# A nanobody against the toxin RelE

Our target is RelE, the toxin of a bacterial addiction module, and our binder is a nanobody of 118 residues.

The target sequence: MKKQQPQTRAKIAHNVKLLRQHGNKLGMPHSKSLGLGLYELRIRGKEELRFFYCFTSQRTIHLLHAFKKKTLQTPQKELDLALRRMKV

The starting nanobody: QVQLQESGGGLVQPGGSLRLSCAASGSISSFNLMGWYRQVPGKERELVATISRGGVSLFADSARGRFTISRGNAKNTVYLQMNNLKPEDTAVYYCWSRDLDTDYPDTWGQGTQVTVSS

Computed backbone of the complex, before any changes:
């Protein structure tokens, strides 16, 4: 039980709800387009969460990868995993 | 701050090949995307290909199968190999870079003309 992160779970649910409501129009500061239909959802808080996602041809949100960002730099492995999943 | 310099554009016959190069200099994030856009006069720029520092690439449908993209190791150079060129590939090609760790605007090169004449 991640008792010390109930605020984090609430922020995740809130940001996913915003993404479902706004789709590709969500924009900064919540989402950043990375080109070729790849997007990064940003959840700020005590721990910085990042979600890479894209949209299917039916405008459904496809979550590709999620990770905790501990520095200002995005770990290369996390980006590359999302990119590979997007190609399939 | 990143600066981009393109080279390798020119005139080529249909079916020919060109190799574009883009050298990045300045302060470069370790997790940037680099790639190429192109623009035909009267139309918006379109993304052609992008590549991560780890070498994972994505291509627009118009480029898939004919173009390849690669990065030089230590020099932060990106190459676009364009094969089997067609007249519709005629455009100004722009090198492009995005810093994934900041919200700074994208960086663009000055552009290099590629002309495929029949």
């Amino acid at each position: 039980m991640k008792k010390q992160q109930p605020q984090t779970r609430a922020k995740i649910a809130h940001n996913v709800k915003l993404l479902r409501q706004h789709g590709n129009k969500l924009g900064m500061p919540h989402s950043k387009s990375l080109g070729l239909g790849l997007y990064e959802l940003r959840i700020r808080g005590k721990e910085e969460l990042r979600f890479f996602y894209c949209f299917t041809s039916q405008r459904t949100i496809h979550l590709l990868h999620a990770f905790k960002k501990k520095t200002l730099q995005t770990p290369q492995k996390e980006l590359d995993l999302a990119l590979r999943r997007m190609k399939v | 701050q990143v600066q981009l310099q393109e080279s390798g554009g020119g005139l080529v016959q249909p079916g020919g090949s060109l190799r574009l190069s883009c050298a990045a200099s300045g302060s470069i994030s370790s997790f940037n995307l680099m790639g190429w856009y192109r623009q035909v006069p009267g139309k918006e720029r379109e993304l052609v290909a992008t590549i991560s520092r780890g070498g994972v690439s994505l291509f627009a449908d118009s480029a898939r199968g004919r173009f390849t993209i690669s990065r030089g190791n230590a020099k932060n150079t990106v190459y676009l190999q364009m094969n089997n060129l067609k007249p519709e590939d005629t455009a100004v090609y722009y090198c492009w870079s995005r810093d994934l760790d900041t919200d700074y605007p994208d960086t663009w090169g000055q552009g290099t003309q590629v002309t495929v004449s029949s």

The site spans a strand from Lys32 to Gly35 with Leu36 just beyond it, neighboring strands carrying Glu40, Arg42 and Phe52, a loop from Lys69 to Pro75, and a helix from Gln76 to Lys87. Numbering runs sequentially along each chain, without an antibody scheme.

Every structure here is a model, and every effect on binding is computed from those models rather than measured. Each variant is built on the best design so far, which we call the baseline.

## Along the edges of CDR2 and CDR3

We begin in CDR2 with Ser57Thr. The serine's backbone hydrogen-bonds to the target's Lys87. The variant ranks level with the baseline, so serine stays. Threonine makes the same bond, as we might expect of a main-chain contact.

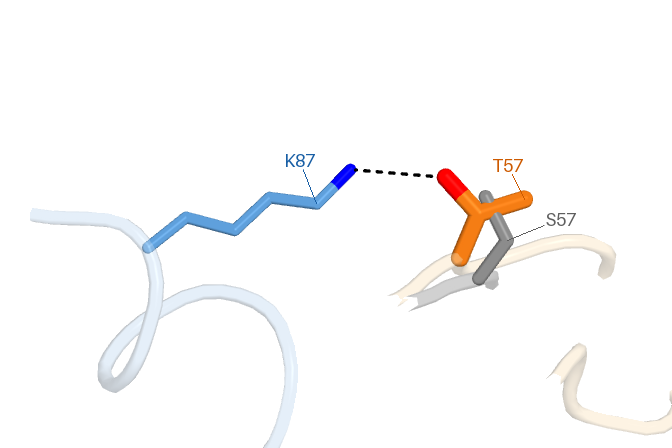
Ser57Thr beside the target's Lys87, with the old side chain gray, the new one orange and target residues blue, as in all the close-ups. Only one of the repeated predictions is pictured each time, with dashes for its possible hydrogen bonds; the text goes by what most predictions agree on, which may be fewer bonds.

In CDR3, Thr102Ser changes a residue whose backbone bonds to the target's Lys32. Predicted binding is essentially unchanged, and we keep threonine. The bond survives, so the methyl group seems to matter little.

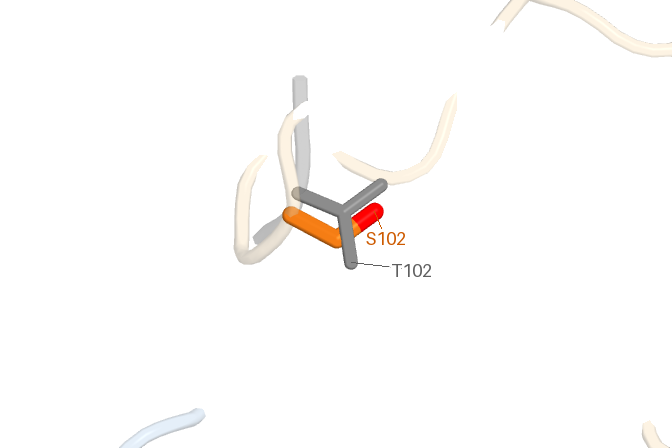
Thr102Ser, with no target residue near enough to draw.

Asp99 also bonds to the target's Lys32 through its backbone, and Asp99Glu lengthens its side chain. The ranking holds steady and the baseline stands. Glutamate only grazes Lys32, although the binder's Arg98 gains a bond to the backbone of the target's Leu34, which may compensate.

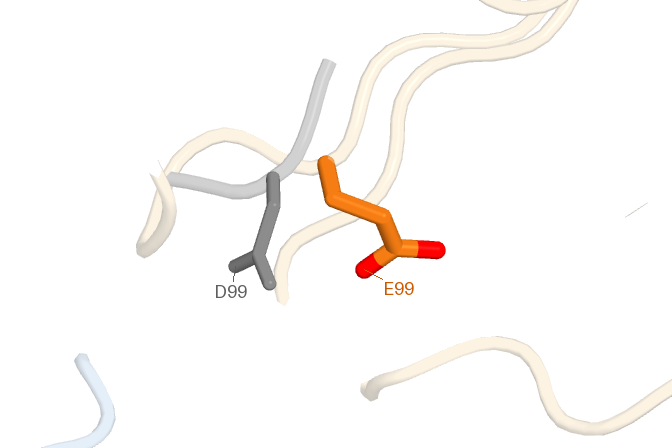
Asp99Glu, with no target residue close enough to appear.

Back in CDR2, Phe59Tyr adds a hydroxyl to a ring that just brushes the target's Leu36. This one ties with the baseline and is set aside. Tyrosine remains just as peripheral, and its hydroxyl finds no partner on the target.

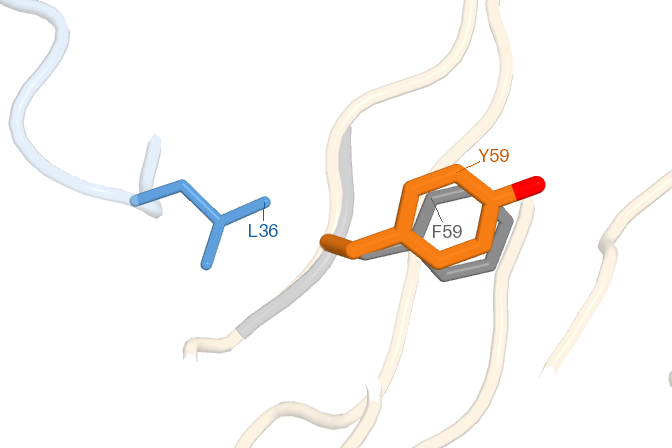
Phe59Tyr near the target's Leu36.

Arg53Ser shortens a CDR2 residue that has only slight contact with the target's Gln76. It ranks about the same, so arginine remains. Serine hydrogen-bonds to Gln76, but contacts elsewhere are both gained and lost, perhaps cancelling out.

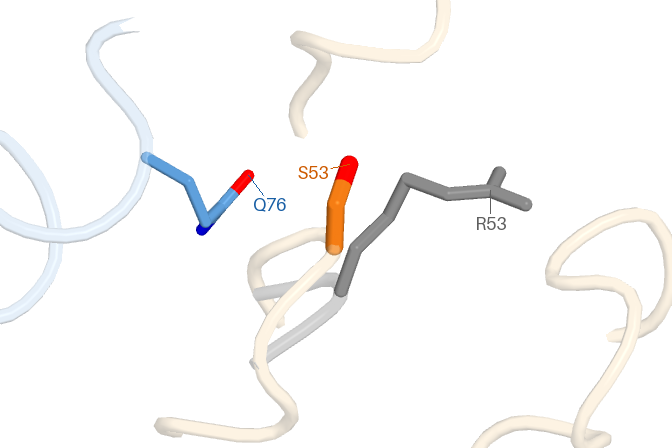
Arg53Ser beside the target's Gln76.

## The target loop from Lys69 to Pro75

Now take Asp101Asn in CDR3. The aspartate forms a salt bridge with the target's Lys69, lies against Leu72 and Gln73, and hydrogen-bonds to Thr74 through both that residue's side chain and its backbone. Predicted binding hardly moves, and aspartate stays. Asparagine loses the salt bridge but keeps Gln73 and the bond to the Thr74 backbone. A new salt bridge between the binder's Asp103 and the target's Lys32 may offset the loss.

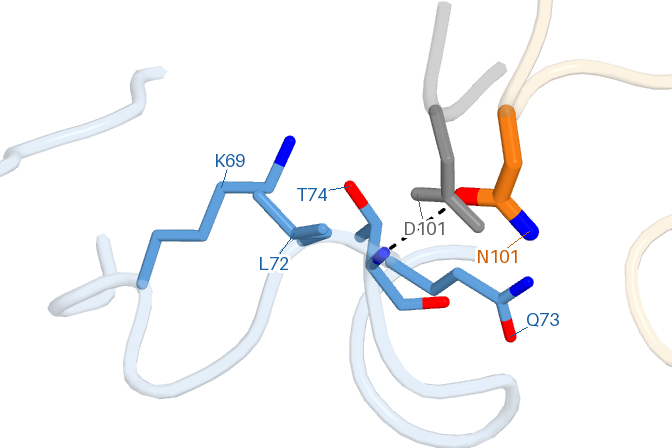
Asp101Asn with the target's Lys69, Leu72, Gln73 and Thr74.

Asp101Tyr replaces that same well-connected aspartate with an aromatic ring. The result is another tie, leaving the baseline in place. Tyrosine does no more than graze Lys69, so the contacts do not explain why it is tolerated.

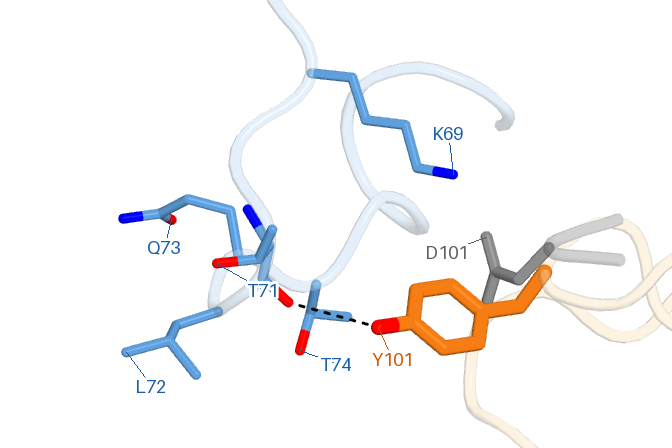
Asp101Tyr beside the target's Lys69 and Thr71 through Thr74.

In CDR1, Phe31 rests along the target's Gln73, Thr74, Pro75 and Gln76. With Phe31Asp, the variant ranks lower and is dropped. No reliable bound arrangement emerges, so we can only suspect that a carboxylate is costly against this uncharged stretch.

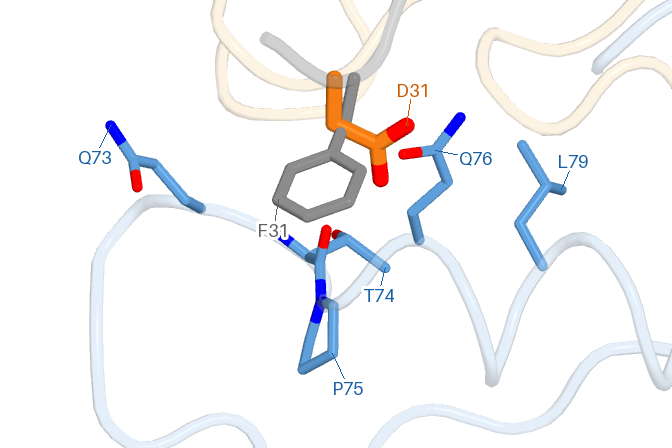
Phe31Asp with the target's Gln73 through Gln76 and Leu79.

Phe31Ser takes the same ring off the same stretch. It is predicted to improve binding and becomes our baseline. Serine makes only glancing contact with the target's Thr74 and Leu79. The ring is evidently dispensable, and a small, neutral residue may let the loops settle together without the cost of a charge.

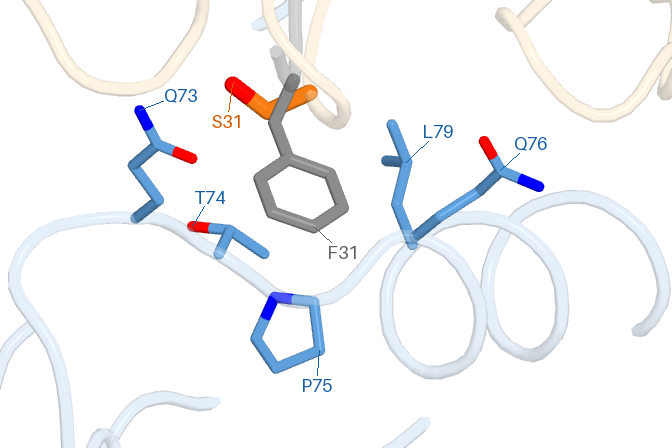
Phe31Ser with the target's Gln73 through Gln76 and Leu79.

## Across the site

The next variant combines Ser31His, Leu58Met, Trp96Tyr and Asp101Ile. Ser31 sits lightly by the target's Thr74 and Leu79, and Leu58 in CDR2 lies against Leu36, Leu83 and Lys87. In CDR3, Trp96 skims the target's Leu34, while Asp101 engages Lys69, Gln73 and Thr74.

The combination ranks far lower and is discarded. It yields no trustworthy model of the complex. Renewed bulk at 31, altered packing at 58 or 96, or lost polar bonds at 101 could contribute, but we cannot separate them.

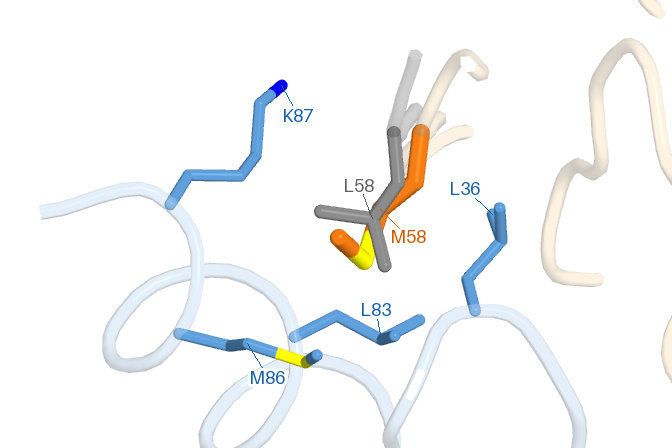
Leu58Met, one of the four substitutions, with the target's Leu36, Leu83, Met86 and Lys87.

Ser30Gln extends a CDR1 residue that hydrogen-bonds to the backbone of the target's Thr74. The ranking is much the same, and serine is retained. Glutamine instead leans on Gln76 and bonds to its backbone, apparently an even trade.

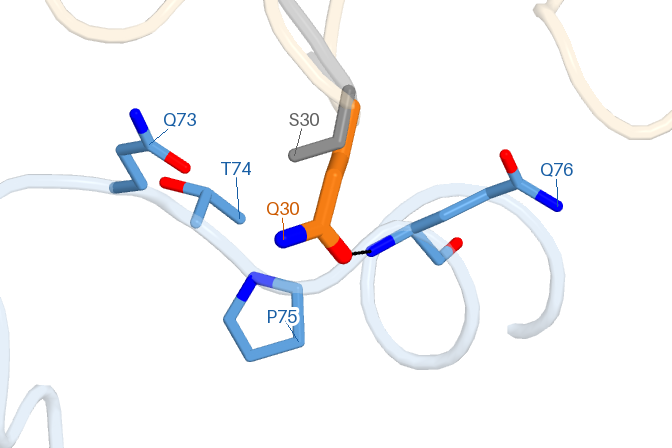
Ser30Gln with the target's Gln73 through Gln76.

## The target strand and Leu36

Arg98Met changes a CDR3 residue that bonds to the backbone of the target's Ser33 and Leu34 and also presses against Leu34. The variant ranks higher, so methionine is carried forward. The hydrogen bonds are gone, and methionine lies against both Lys32 and Leu34. A flexible, nonpolar chain plausibly suits the leucine and the lysine's hydrocarbon stem, while removing a positive charge near that lysine.

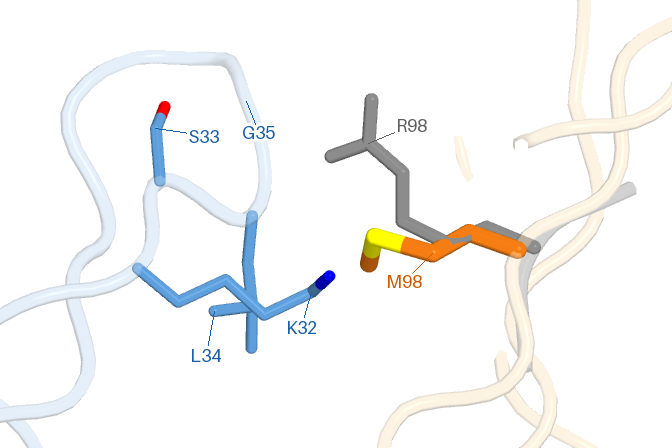
Arg98Met along the target's Lys32, Ser33, Leu34 and Gly35.

Phe59Leu returns to the ring at the fringe of the target's Leu36. This substitution is predicted to improve binding and joins the baseline. Leucine touches Leu36 just as lightly, so the contacts offer no explanation. Since tyrosine made no difference earlier, a smaller side chain may simply sit better within the nanobody.

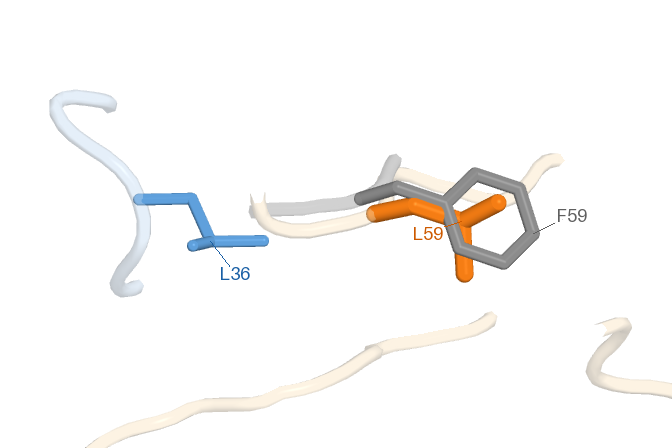
Phe59Leu near the target's Leu36.

## CDR1 and CDR3 around Thr74

On this baseline we try Asp101Asn, where aspartate still pairs with the target's Lys69, contacts Gln73 and bonds to Thr74. Here it is predicted to impair binding, so aspartate stays. Asparagine is left brushing Leu72. The binder's Ser30 also loses its bond to Thr74, and Leu100 its backbone bond to the target's Arg42.

The starting design tolerated both asparagine and tyrosine. The aspartate's value thus seems to depend on its surroundings, and it may now help hold its neighbors in place.

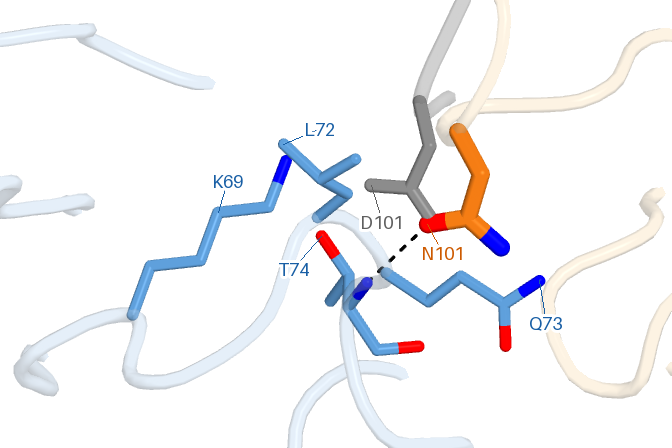
Asp101Asn on the updated baseline, with the target's Lys69, Leu72, Gln73 and Thr74.

Next come Ile28Leu, Met34Leu, Arg53Gln and Leu100Met together. The binder's Ile28 and Met34, both in CDR1, have no consistent contact with the target, and Arg53 only approaches Gln76. Leu100 in CDR3 nestles among the target's Leu34, Glu40, Phe52 and Thr74, with its backbone bonded to Arg42.

This variant ranks higher, and we keep all four substitutions. Positions 28, 34 and 53 remain peripheral. Met100 keeps the Arg42 bond and trades contact with Glu40 for Leu79, while the binder's Leu58 regains the target's Leu36. The binder's Asp101 now lies close to the like-charged Glu40. Methionine may fit this largely hydrophobic patch better, but no single substitution can take the credit.

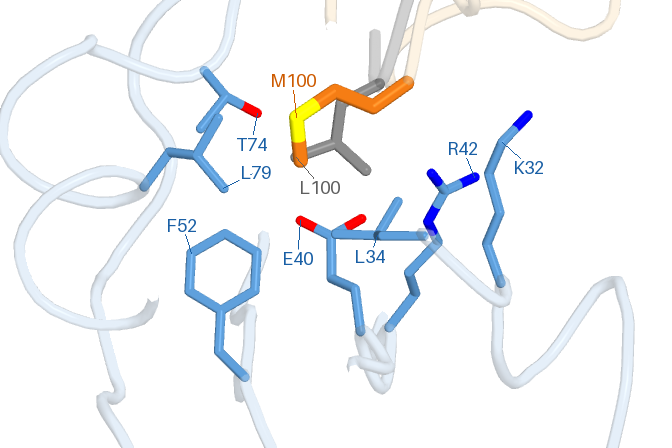
Leu100Met, one of the four substitutions, with the target's Lys32, Leu34, Glu40, Arg42, Phe52, Thr74 and Leu79.

We revisit Thr102Ser, with the threonine's backbone bonded to the target's Lys32. The variant ranks alongside the baseline, and threonine remains. This time serine keeps only a faint contact with Lys32, suggesting that the bond contributes little.

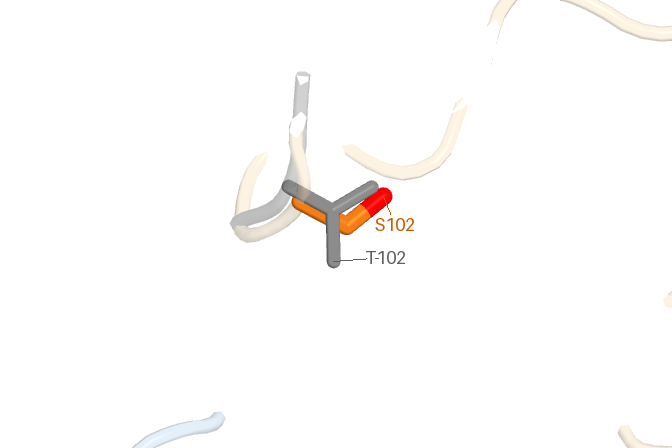
Thr102Ser on the updated baseline, with no target residue within drawing range.

Ser30Asp places a carboxylate where serine bonds to the backbone of the target's Thr74 and rests on Gln76. Predicted binding is greatly impaired, and serine stays. Aspartate still touches Gln76 but loses the hydrogen bond. Serine and glutamine can both donate a bond to a backbone carbonyl, whereas charged aspartate cannot, which may explain the difference.

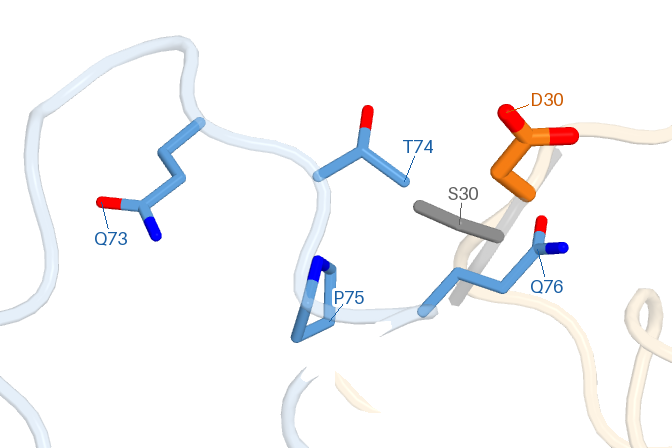
Ser30Asp with the target's Gln73 through Gln76.

## What this surface asks of a binder

The best design carries Ile28Leu, Phe31Ser, Met34Leu, Arg53Gln, Phe59Leu, Arg98Met and Leu100Met. It ranks far higher than the start, although its predicted interface is only moderately certain.

Its sequence: QVQLQESGGGLVQPGGSLRLSCAASGSLSSSNLLGWYRQVPGKERELVATISQGGVSLLADSARGRFTISRGNAKNTVYLQMNNLKPEDTAVYYCWSMDMDTDYPDTWGQGTQVTVSS

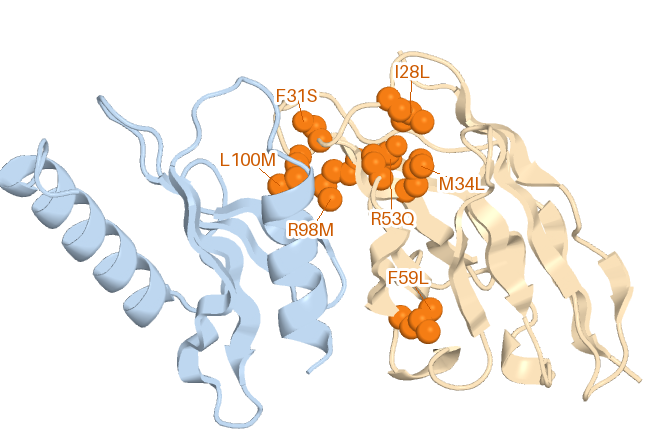
The whole final complex, with the target pale blue, the binder pale orange and side chains that differ from the start as orange spheres.

The predictions favor flexible, nonpolar side chains in CDR3. Met98 covers the target's Lys32 and Leu34, and Met100, tested only in combination, reaches Leu34, Phe52, Thr74 and Leu79. Beside them, the developed design prefers aspartate to asparagine at 101, where it engages the target's Lys69 and Thr74.

CDR2 holds the helix. The binder's Val56 and Leu58 provide nonpolar packing around the target's Leu83, Ser52 bonds to Asp80, and the backbones of Gly54 and Ser57 bond to Gln76 and Lys87. Framework Leu47 covers the target's Gly35 and Leu36. Most of these contacts were never tested individually. At position 59, leucine is favored over an aromatic ring.

In CDR1, the predictions favor a neutral hydrogen-bond donor at 30 and a small, neutral residue at 31, facing the target's Thr74 to Gln76. Aspartate is the residue to avoid at both positions.